A three-helix minibinder against a DUF1801 domain protein

A tyrosine on one of the target's strands stood out at this site, met by two different helices of the binder. The target was a DUF1801 domain-containing protein from Micrococcales, and the binder was a miniprotein of 64 residues. Every structure and binding outcome here came from computation, and none was measured.

The target sequence was: MLHTPSKKPTLGCTPRSHPVRSEGDPLEYSDNDVHAWIDTIASPTRRRDALTLLEIMKRVSGEEPRMWGSSIIGFGHYHYRYASGVEGDAGAAGFSPRKAAMTVYFPDGTATYARQLERLGPHKTGVVCLYLTDFRKIDLDLLESMITDSYRAMTANRVYGHLAEEFRGGRSGI

The binder began as: MTFKEAKEILLRLMDAFNVDEKTRERFLAEFDDEKSETGEGDTSSLRTYIAFVAPYAQREAAKR

Here is the predicted structure of the unmutated complex.
């Protein structure tokens, strides 16, 4: 059913469930310098657009960026647990500068933003991915508003995933 | 974790939440796009991608 987020979110920053310190599997997120990583991007367009997204998501989340895996820049976090028992943490918002496109992640689903997508400018979508090739061709204020709504949906009670309990939504977080 | 294991996790997640066939095909195409942008043997981004899929699949299942 639903579950309240952990009451100890203020302790979640230290110690983090940082993958580098788990049983020799350093793959979920790291302390790597995000700006240094962006500087290695060869495409000037992708690098410029990555810096733009970095600023947008810092503003939206109030959080510092982190590398999640080798190529995903994430902000905030939520805990997940699959029915199989596999669990971990993921960024509540994020993007990945890729060769073919900038991938922007919308875990609440891109269909949520169908009306905004009609006015955004050139793009492609998957289920949770928005693909953009050049931020000069799109409405950045609209993109920021979409990211804001998605981030708020993903962090409404800090508890997402298949096994987490959550408060009933109509009782002010209870 | 291997690419095959990552895909199996996604398939099991979609089975667990009873994701319809059309949406399942879209997730698999999206997974292939994520895979195509990683280096050989590098599944770390796929792990993060799957974590983005889980809350969506769960919410869609709850609507049914």
């Amino acid at each position: 059913m639903l579950h309240t987020p952990s009451k100890k979110p203020t302790l979640g920053c230290t110690p983090r469930s940082h993958p580098v310190r788990s049983e020799g599997d350093p793959l979920e997120y790291s302390d790597n310098d995000v700006h240094a990583w962006i500087d290695t991007i060869a495409s000037p367009t992708r690098r410029r657009d990555a810096l733009t997204l970095l600023e947008i998501m810092k503003r939206v989340s109030g959080e510092e960026p982190r590398m999640w895996g080798s190529s995903i820049i994430g902000f905030g976090h939520y805990h997940y647990r699959y029915a199989s028992g596999v669990e971990g943490d993921a960024g509540a918002a994020g993007f990945s500068p890729r060769k073919a496109a900038m991938t922007v992640y919308f875990p609440d689903g891109t269909a949520t933003y169908a009306r905004q997508l009609e006015r955004l400018g050139p793009h492609k979508t998957g289920v949770v991915c928005l693909y953009l090739t050049d931020f000069r061709k799109i409405d950045l204020d609209l993109l920021e508003s979409m990211i804001t709504d998605s981030y708020r949906a993903m962090t409404a009670n800090r508890v997402y995933g298949h096994l987490a309990e959550e408060f009933r939504g109509g009782r002010s977080g209870i | 974790m291997t690419f095959k294991e990552a895909k199996e996790i996604l398939l099991r997640l979609m089975d667990a939440f009873n994701v319809d066939e059309k949406t399942r095909e879209r997730f698999l195409a999206e997974f292939d796009d994520e895979k195509s942008e990683t280096g050989e043997g590098d599944t770390s981004s796929l792990r993060t991608y799957i974590a983005f899929v889980a809350p969506y699949a769960q919410r869609e299942a709850a609507k049914r």

That tyrosine was the target's Tyr82. Elsewhere, the binder's second helix lay along a target loop containing Val127 and reached Arg98, while its third helix ran from the target's Ser70 past Tyr105 and Pro107. A script chose the swaps, and each mutant was compared with the best design so far, the baseline, which at first was the starting design.

Given Y49M/Q58N, the binder was predicted to bind far worse. Both positions sat in its third helix. Tyr49 had lightly brushed the target's Ile72, Tyr105, Val128 and Cys129, whereas methionine grazed only Val128. Gln58 had hydrogen-bonded to the target backbone at Gly161 and His162, and the shorter asparagine merely skimmed Tyr160. The whole pose shifted, making some new contacts but costing the binder's Ser45 its hold on the target's Ser71 and Ile72. Neither swap could be blamed alone, and both were dropped.

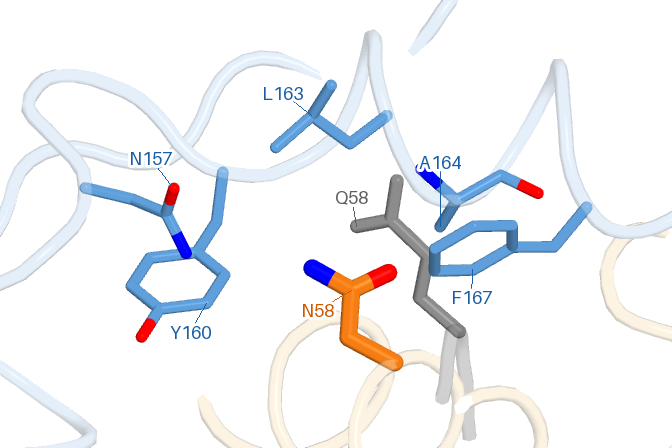
Q58N near the target's Tyr160 and Leu163, with the old binder laid onto the new pose, the old side chain gray, the new one orange and target residues blue. Here and below, any dashes link polar atoms that lie close in one sampled model; the discussion ignores those that don't recur across predictions.

Modeling suggested that, upon I50W/V53Q, the binder lost much of its affinity. In the third helix, Ile50 had rested against the target's Tyr82 and hydrogen-bonded to it through its own backbone, while Val53 had just reached the target's Val128. The mutant could not be placed reliably, so there were no new contacts to read. A bulky tryptophan or a polar glutamine may have fitted poorly where a smaller hydrocarbon had been.

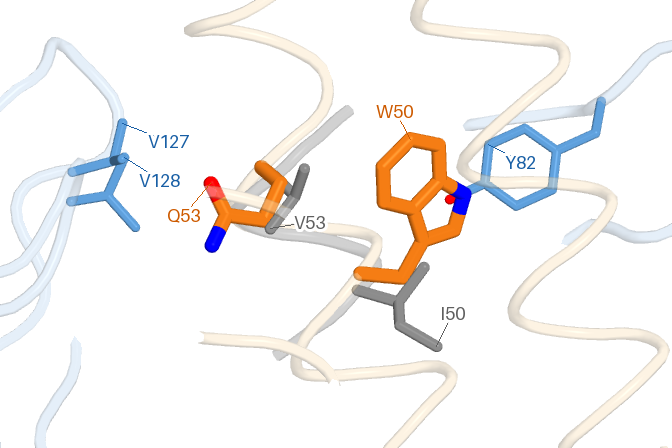
I50W/V53Q with the target's Tyr82, Val127 and Val128.

In our computational screen, E37R/I50R was predicted to weaken binding severely. Glu37, in the binder's second helix, had lain against the target's Arg98, so the swap put like charges together. The other arginine replaced the hydrophobic side chain beside the target's Tyr82. Either could have done harm, but with no trustworthy pose the cause stayed open, and the baseline stood.

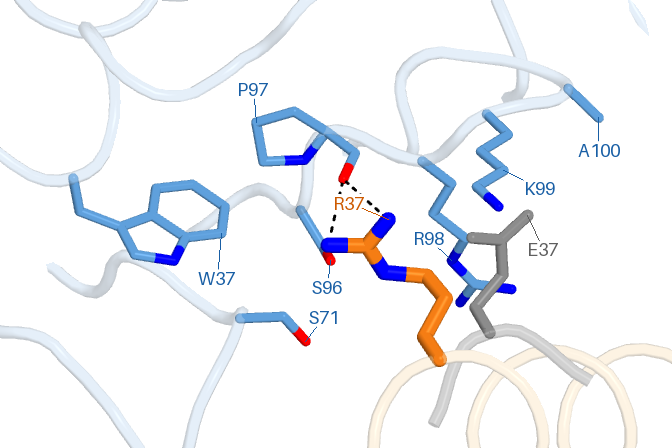
E37R with the target's Arg98, Lys99 and Ala100.

Grafting F52V onto the baseline left its predicted grip about the same. Phe52, midway along the binder's third helix, had leaned on the target's Tyr105 and Pro107. Valine kept both contacts and also reached Val128, which suggested that a smaller hydrophobic group could do the job of this ring. With nothing gained overall, the swap was not kept.

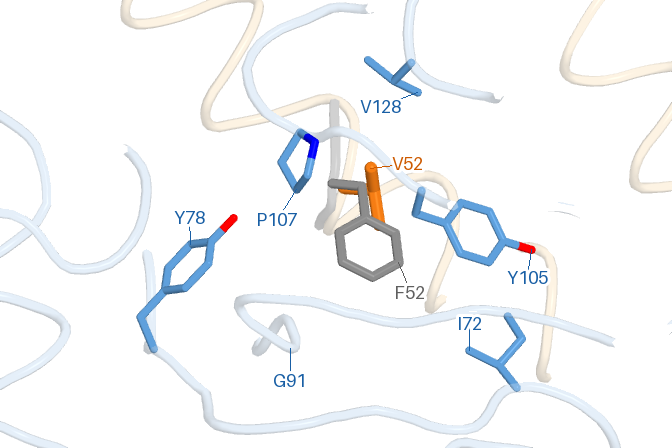
F52V with the target's Tyr105, Pro107 and Val128.

The predicted effect of E30K/R59A on affinity was strongly detrimental. Glu30, in the binder's second helix, had nestled along the target's Gly126, Val127 and Cys129 and hydrogen-bonded to the backbone of Val127, Val128 and Cys129. A carboxylate can accept bonds from backbone NH groups, which lysine's side chain cannot. Alanine also removed the third-helix arginine that had touched the target's Asp108. No dependable pose emerged, and the two effects could not be separated.

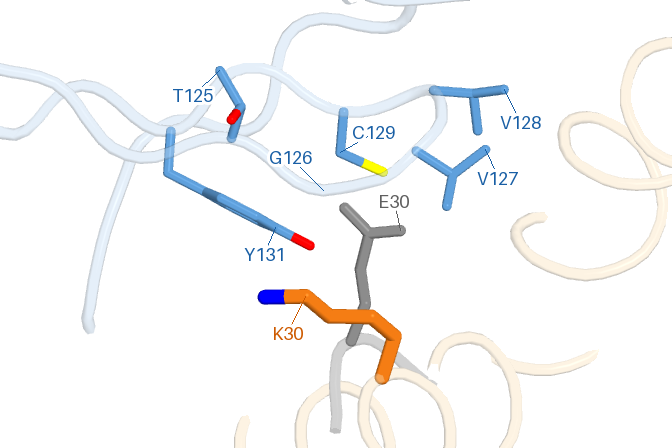
E30K beside the target's Gly126, Val127, Val128 and Cys129.

With E30D, the binder was predicted to grip the target worse. Aspartate kept the charge but was one carbon shorter. It still touched the target's Gly126 and bonded to the Val127 backbone, but the bonds to Val128 and Cys129 were gone, and the binder's Glu34 no longer rested on the target's Tyr105. Reach apparently mattered here as well as charge.

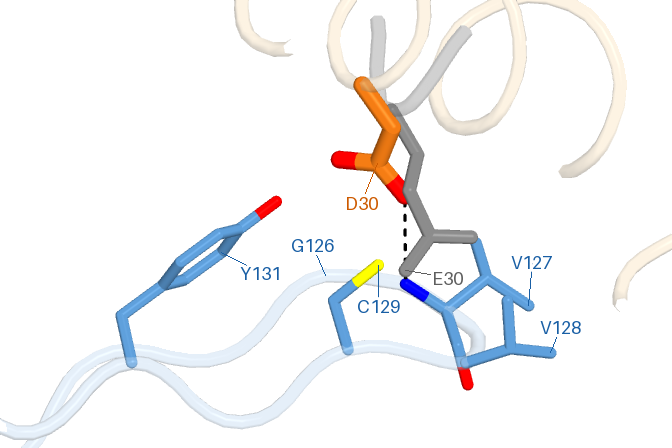
E30D beside the target's Val127, Val128 and Cys129.

Given E30M, the binder was expected to bind far worse. Methionine offered length comparable to glutamate's but no carboxylate for the target backbone from Val127 to Cys129, and the modeling settled on no credible pose. Taken with the aspartate mutant, this suggested that the position needed both length and a good hydrogen-bond acceptor. Glu30 stayed.

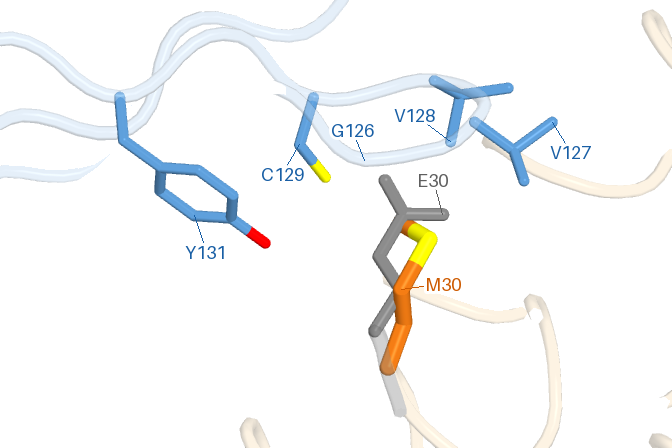
E30M with the target's Gly126, Val127 and Cys129.

Modeling suggested that, upon A16F/F52Y, the binder gained affinity. Ala16, in the first helix, had made no lasting contact, whereas phenylalanine reached the target's Tyr82 and Ser84. Tyr52 kept the old contacts with the target's Tyr105 and Pro107, added Tyr78 and Ala90, and hydrogen-bonded to the backbone of Gly91, as its new hydroxyl allowed. Its own backbone bonded to Tyr78. Nearby, the binder's Arg12 found the target's Ser84 backbone and its Gln58 bonded to Tyr82, although its Ser45 lost a bond to Ser71. Both swaps plausibly helped, but only the pair was tested, and it became the baseline.

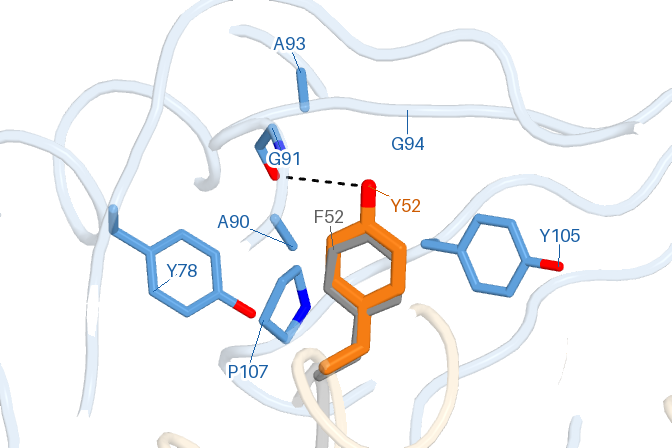
F52Y among the target's Tyr78, Ala90, Gly91, Tyr105 and Pro107.

In our computational screen, F17Y was predicted to weaken binding. In the new baseline, the first helix's Phe17 lay against the target's Tyr82. Tyrosine held no stable contact, and the binder's Phe16 and Arg12 also let go of the patch around Tyr82 and Ser84. The added hydroxyl seemed to unsettle this side of the interface, and new contacts from the binder's Thr23 and Ser45 did not compensate.

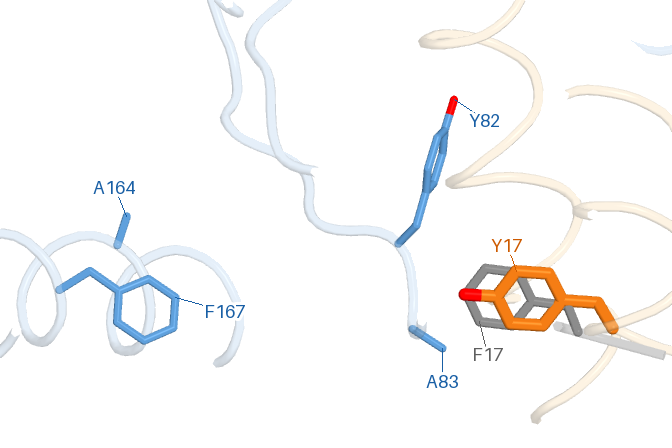
F17Y near the target's Tyr82 and Ala83.

Grafting F27H onto the baseline loosened its predicted grip. Phe27, in the binder's second helix, had sat against the target's Val127, and histidine did too, so the contacts did not explain the loss. A more polar ring may simply have been a poorer partner for valine.

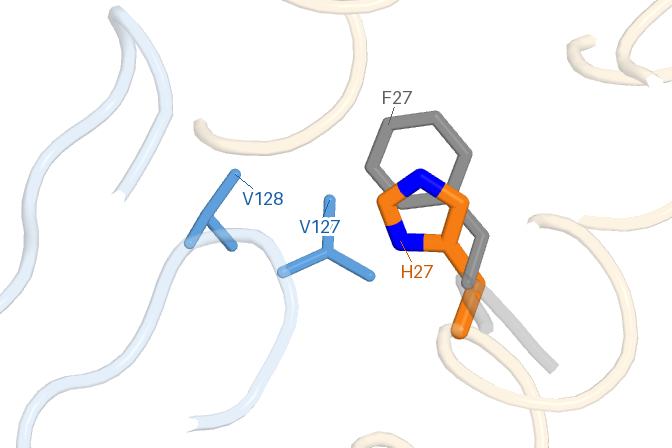
F27H with the target's Val127 and Val128.

The expected effect of F27N on affinity was heavily detrimental. Asparagine also stayed in contact with the target's Val127, but it was smaller than histidine and strongly polar. The trend suggested that this spot called for a hydrophobic side chain, whether to cover the valine or to support the binder's own fold. Phenylalanine was retained.

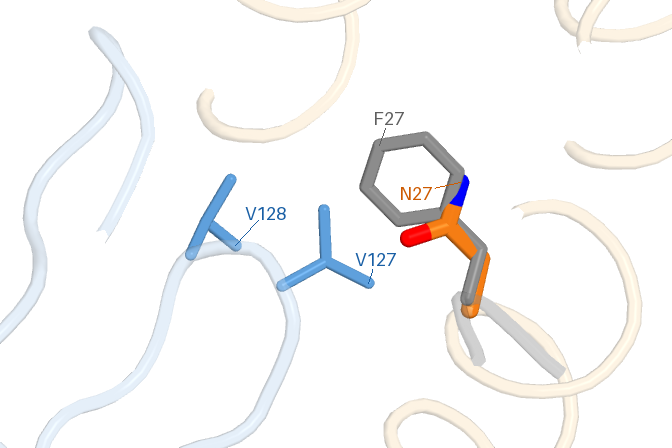
F27N with the target's Val127 and Val128.

With Y56Q, the modeled grip was much worse. Tyr56, in the binder's third helix, had spread across the target's Asp108, Gly109, Val127 and Val128, with a backbone-to-backbone hydrogen bond to Pro107. Glutamine still touched Gly109 and Val128 and bonded to the Gly109 backbone, but the rest was lost. A slender amide probably could not replace a broad ring between these two target loops.

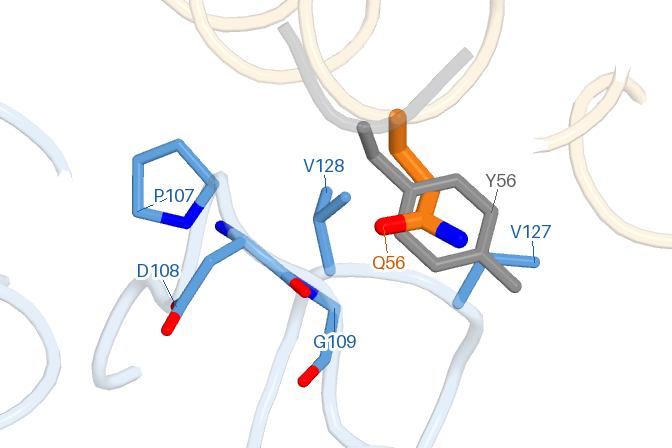
Y56Q with the target's Pro107, Gly109, Val127 and Val128.

Given S45D, the binder was predicted to bind better. Ser45, near the start of the third helix, had by now been touching only the target's Ile72. Aspartate kept that contact, hydrogen-bonded to the backbone and side chains of Ser70 and Ser71, and formed a salt bridge with Arg98. The binder's Thr48 also gained a bond to the target's Trp68 backbone. A carboxylate seemed well suited to this cluster of donors beside a positive charge, and the swap joined the baseline.

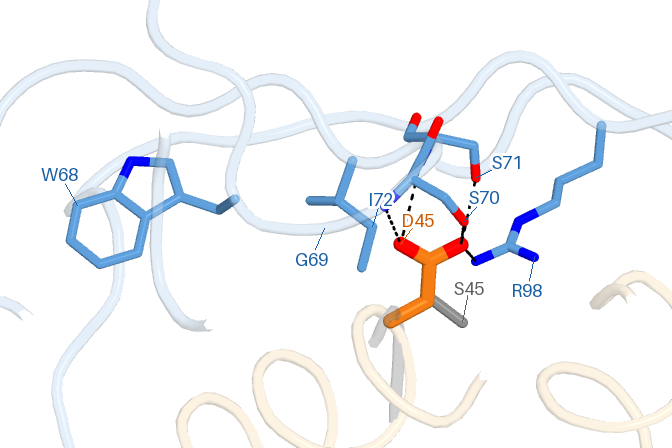
S45D with the target's Ser70, Ser71, Ile72 and Arg98.

Modeling suggested that, upon Y56L/Q58N, the binder lost affinity. Leucine only grazed the target residues that Tyr56 had covered, and the backbone bond to Pro107 disappeared. Asn58 remained against the target's Tyr82 but lacked glutamine's hydrogen bond to it. A few contacts formed elsewhere, including one from the binder's Arg59 to the target's Tyr160. Both new side chains may have been too short, though their shares of the loss were unknown, and neither was kept.

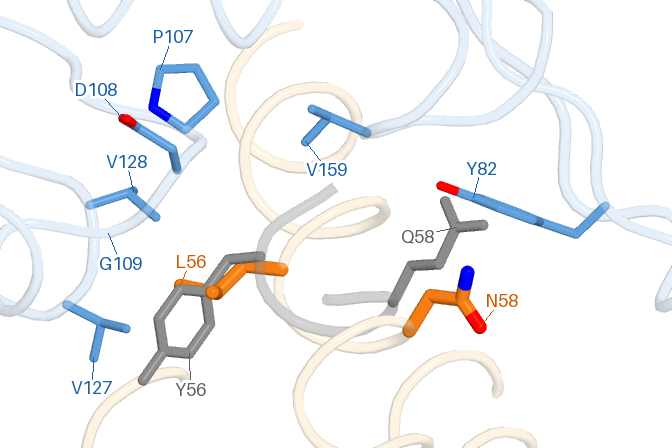
Y56L/Q58N with the target's Tyr82, Pro107, Val127 and Val128.

In our computational screen, F27L was predicted to strengthen binding. Like every residue tried at this position, leucine touched the target's Val127. The binder's Tyr49 gained contact with the target's Val128, while its Tyr52 stopped resting on Tyr78. These small changes did not clearly account for the gain. Unlike histidine and asparagine, leucine kept the spot hydrophobic, and it may have fitted more comfortably than phenylalanine. It was carried forward.

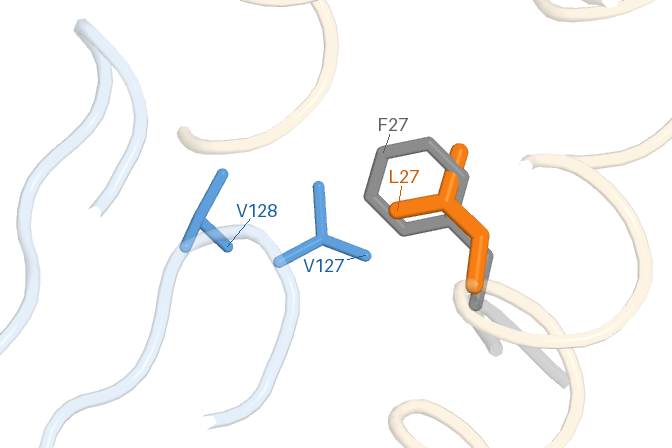
F27L with the target's Val127 and Val128.

Grafting I9T onto the baseline left the expected grip essentially unchanged. Ile9, in the binder's first helix, by now only brushed the target's Val86, and threonine settled more fully against it. This contact at the edge of the interface seemed to count for little, and isoleucine stayed.

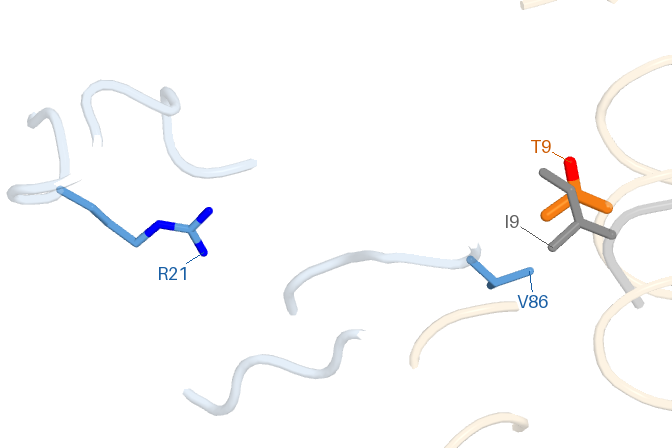
I9T with the target's Val86 and Arg21.

For F16W, no real effect on affinity was expected. Tryptophan, in the binder's first helix, covered the same target residues as phenylalanine had: Tyr82, Ala83 and Ser84. There was apparently room for the larger ring but nothing more for it to gain, so the baseline stood.

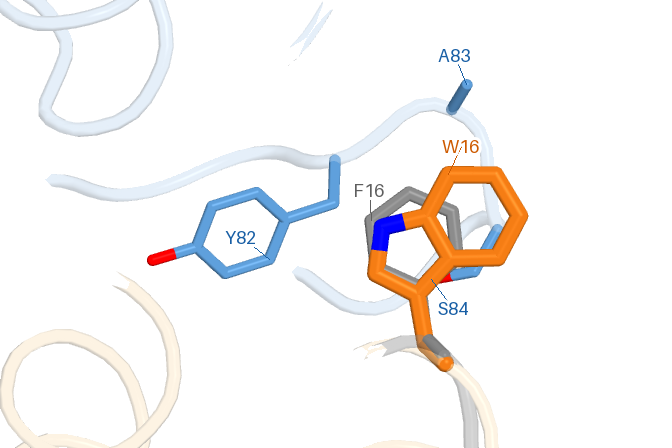
F16W with the target's Tyr82, Ala83 and Ser84.

The best design overall carried A16F/F27L/S45D/F52Y. It was predicted to bind far better than the starting design, and its interface was modeled with confidence.

Its sequence was: MTFKEAKEILLRLMDFFNVDEKTRERLLAEFDDEKSETGEGDTSDLRTYIAYVAPYAQREAAKR

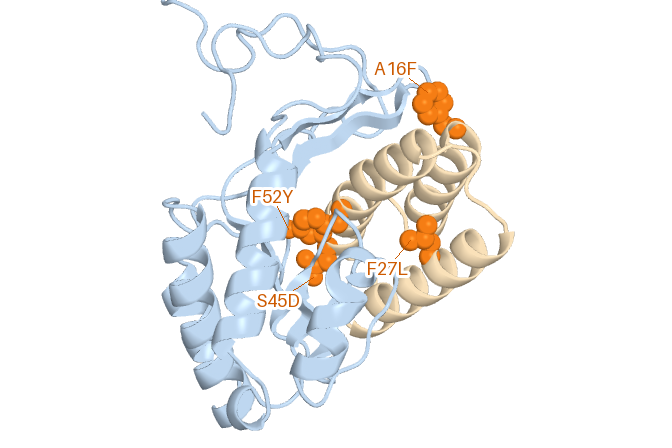
The whole final complex, with the target pale blue, the binder pale orange and the side chains that differ from the start as orange spheres.

What, then, did this target want from a binder? The predictions favored well-placed acids: glutamate at binder position 30, long enough to bond along the target backbone from Val127 to Cys129, and aspartate at 45, facing the target's Ser70, Ser71 and Arg98. The binder's Glu34 and Glu37 also met Arg98, though neither was tested alone.

Around those polar anchors, the predictions favored hydrophobic and aromatic cover. That meant leucine at binder position 27 against the target's Val127, tyrosine at 56 between the Pro107 and Val127 loops, and phenylalanine at 17 against Tyr82. An aromatic ring at 16 and tyrosine at 52 had support as a pair, while position 9 accepted either isoleucine or threonine.

The predictions argued against shortening or neutralizing the binder's Glu30, putting polar side chains at 27, adding a hydroxyl at 17 and giving up the ring at 56. Swaps at 37, 49, 50, 53, 58 and 59 fared badly only in pairs, so the case for leaving each of those alone was less certain.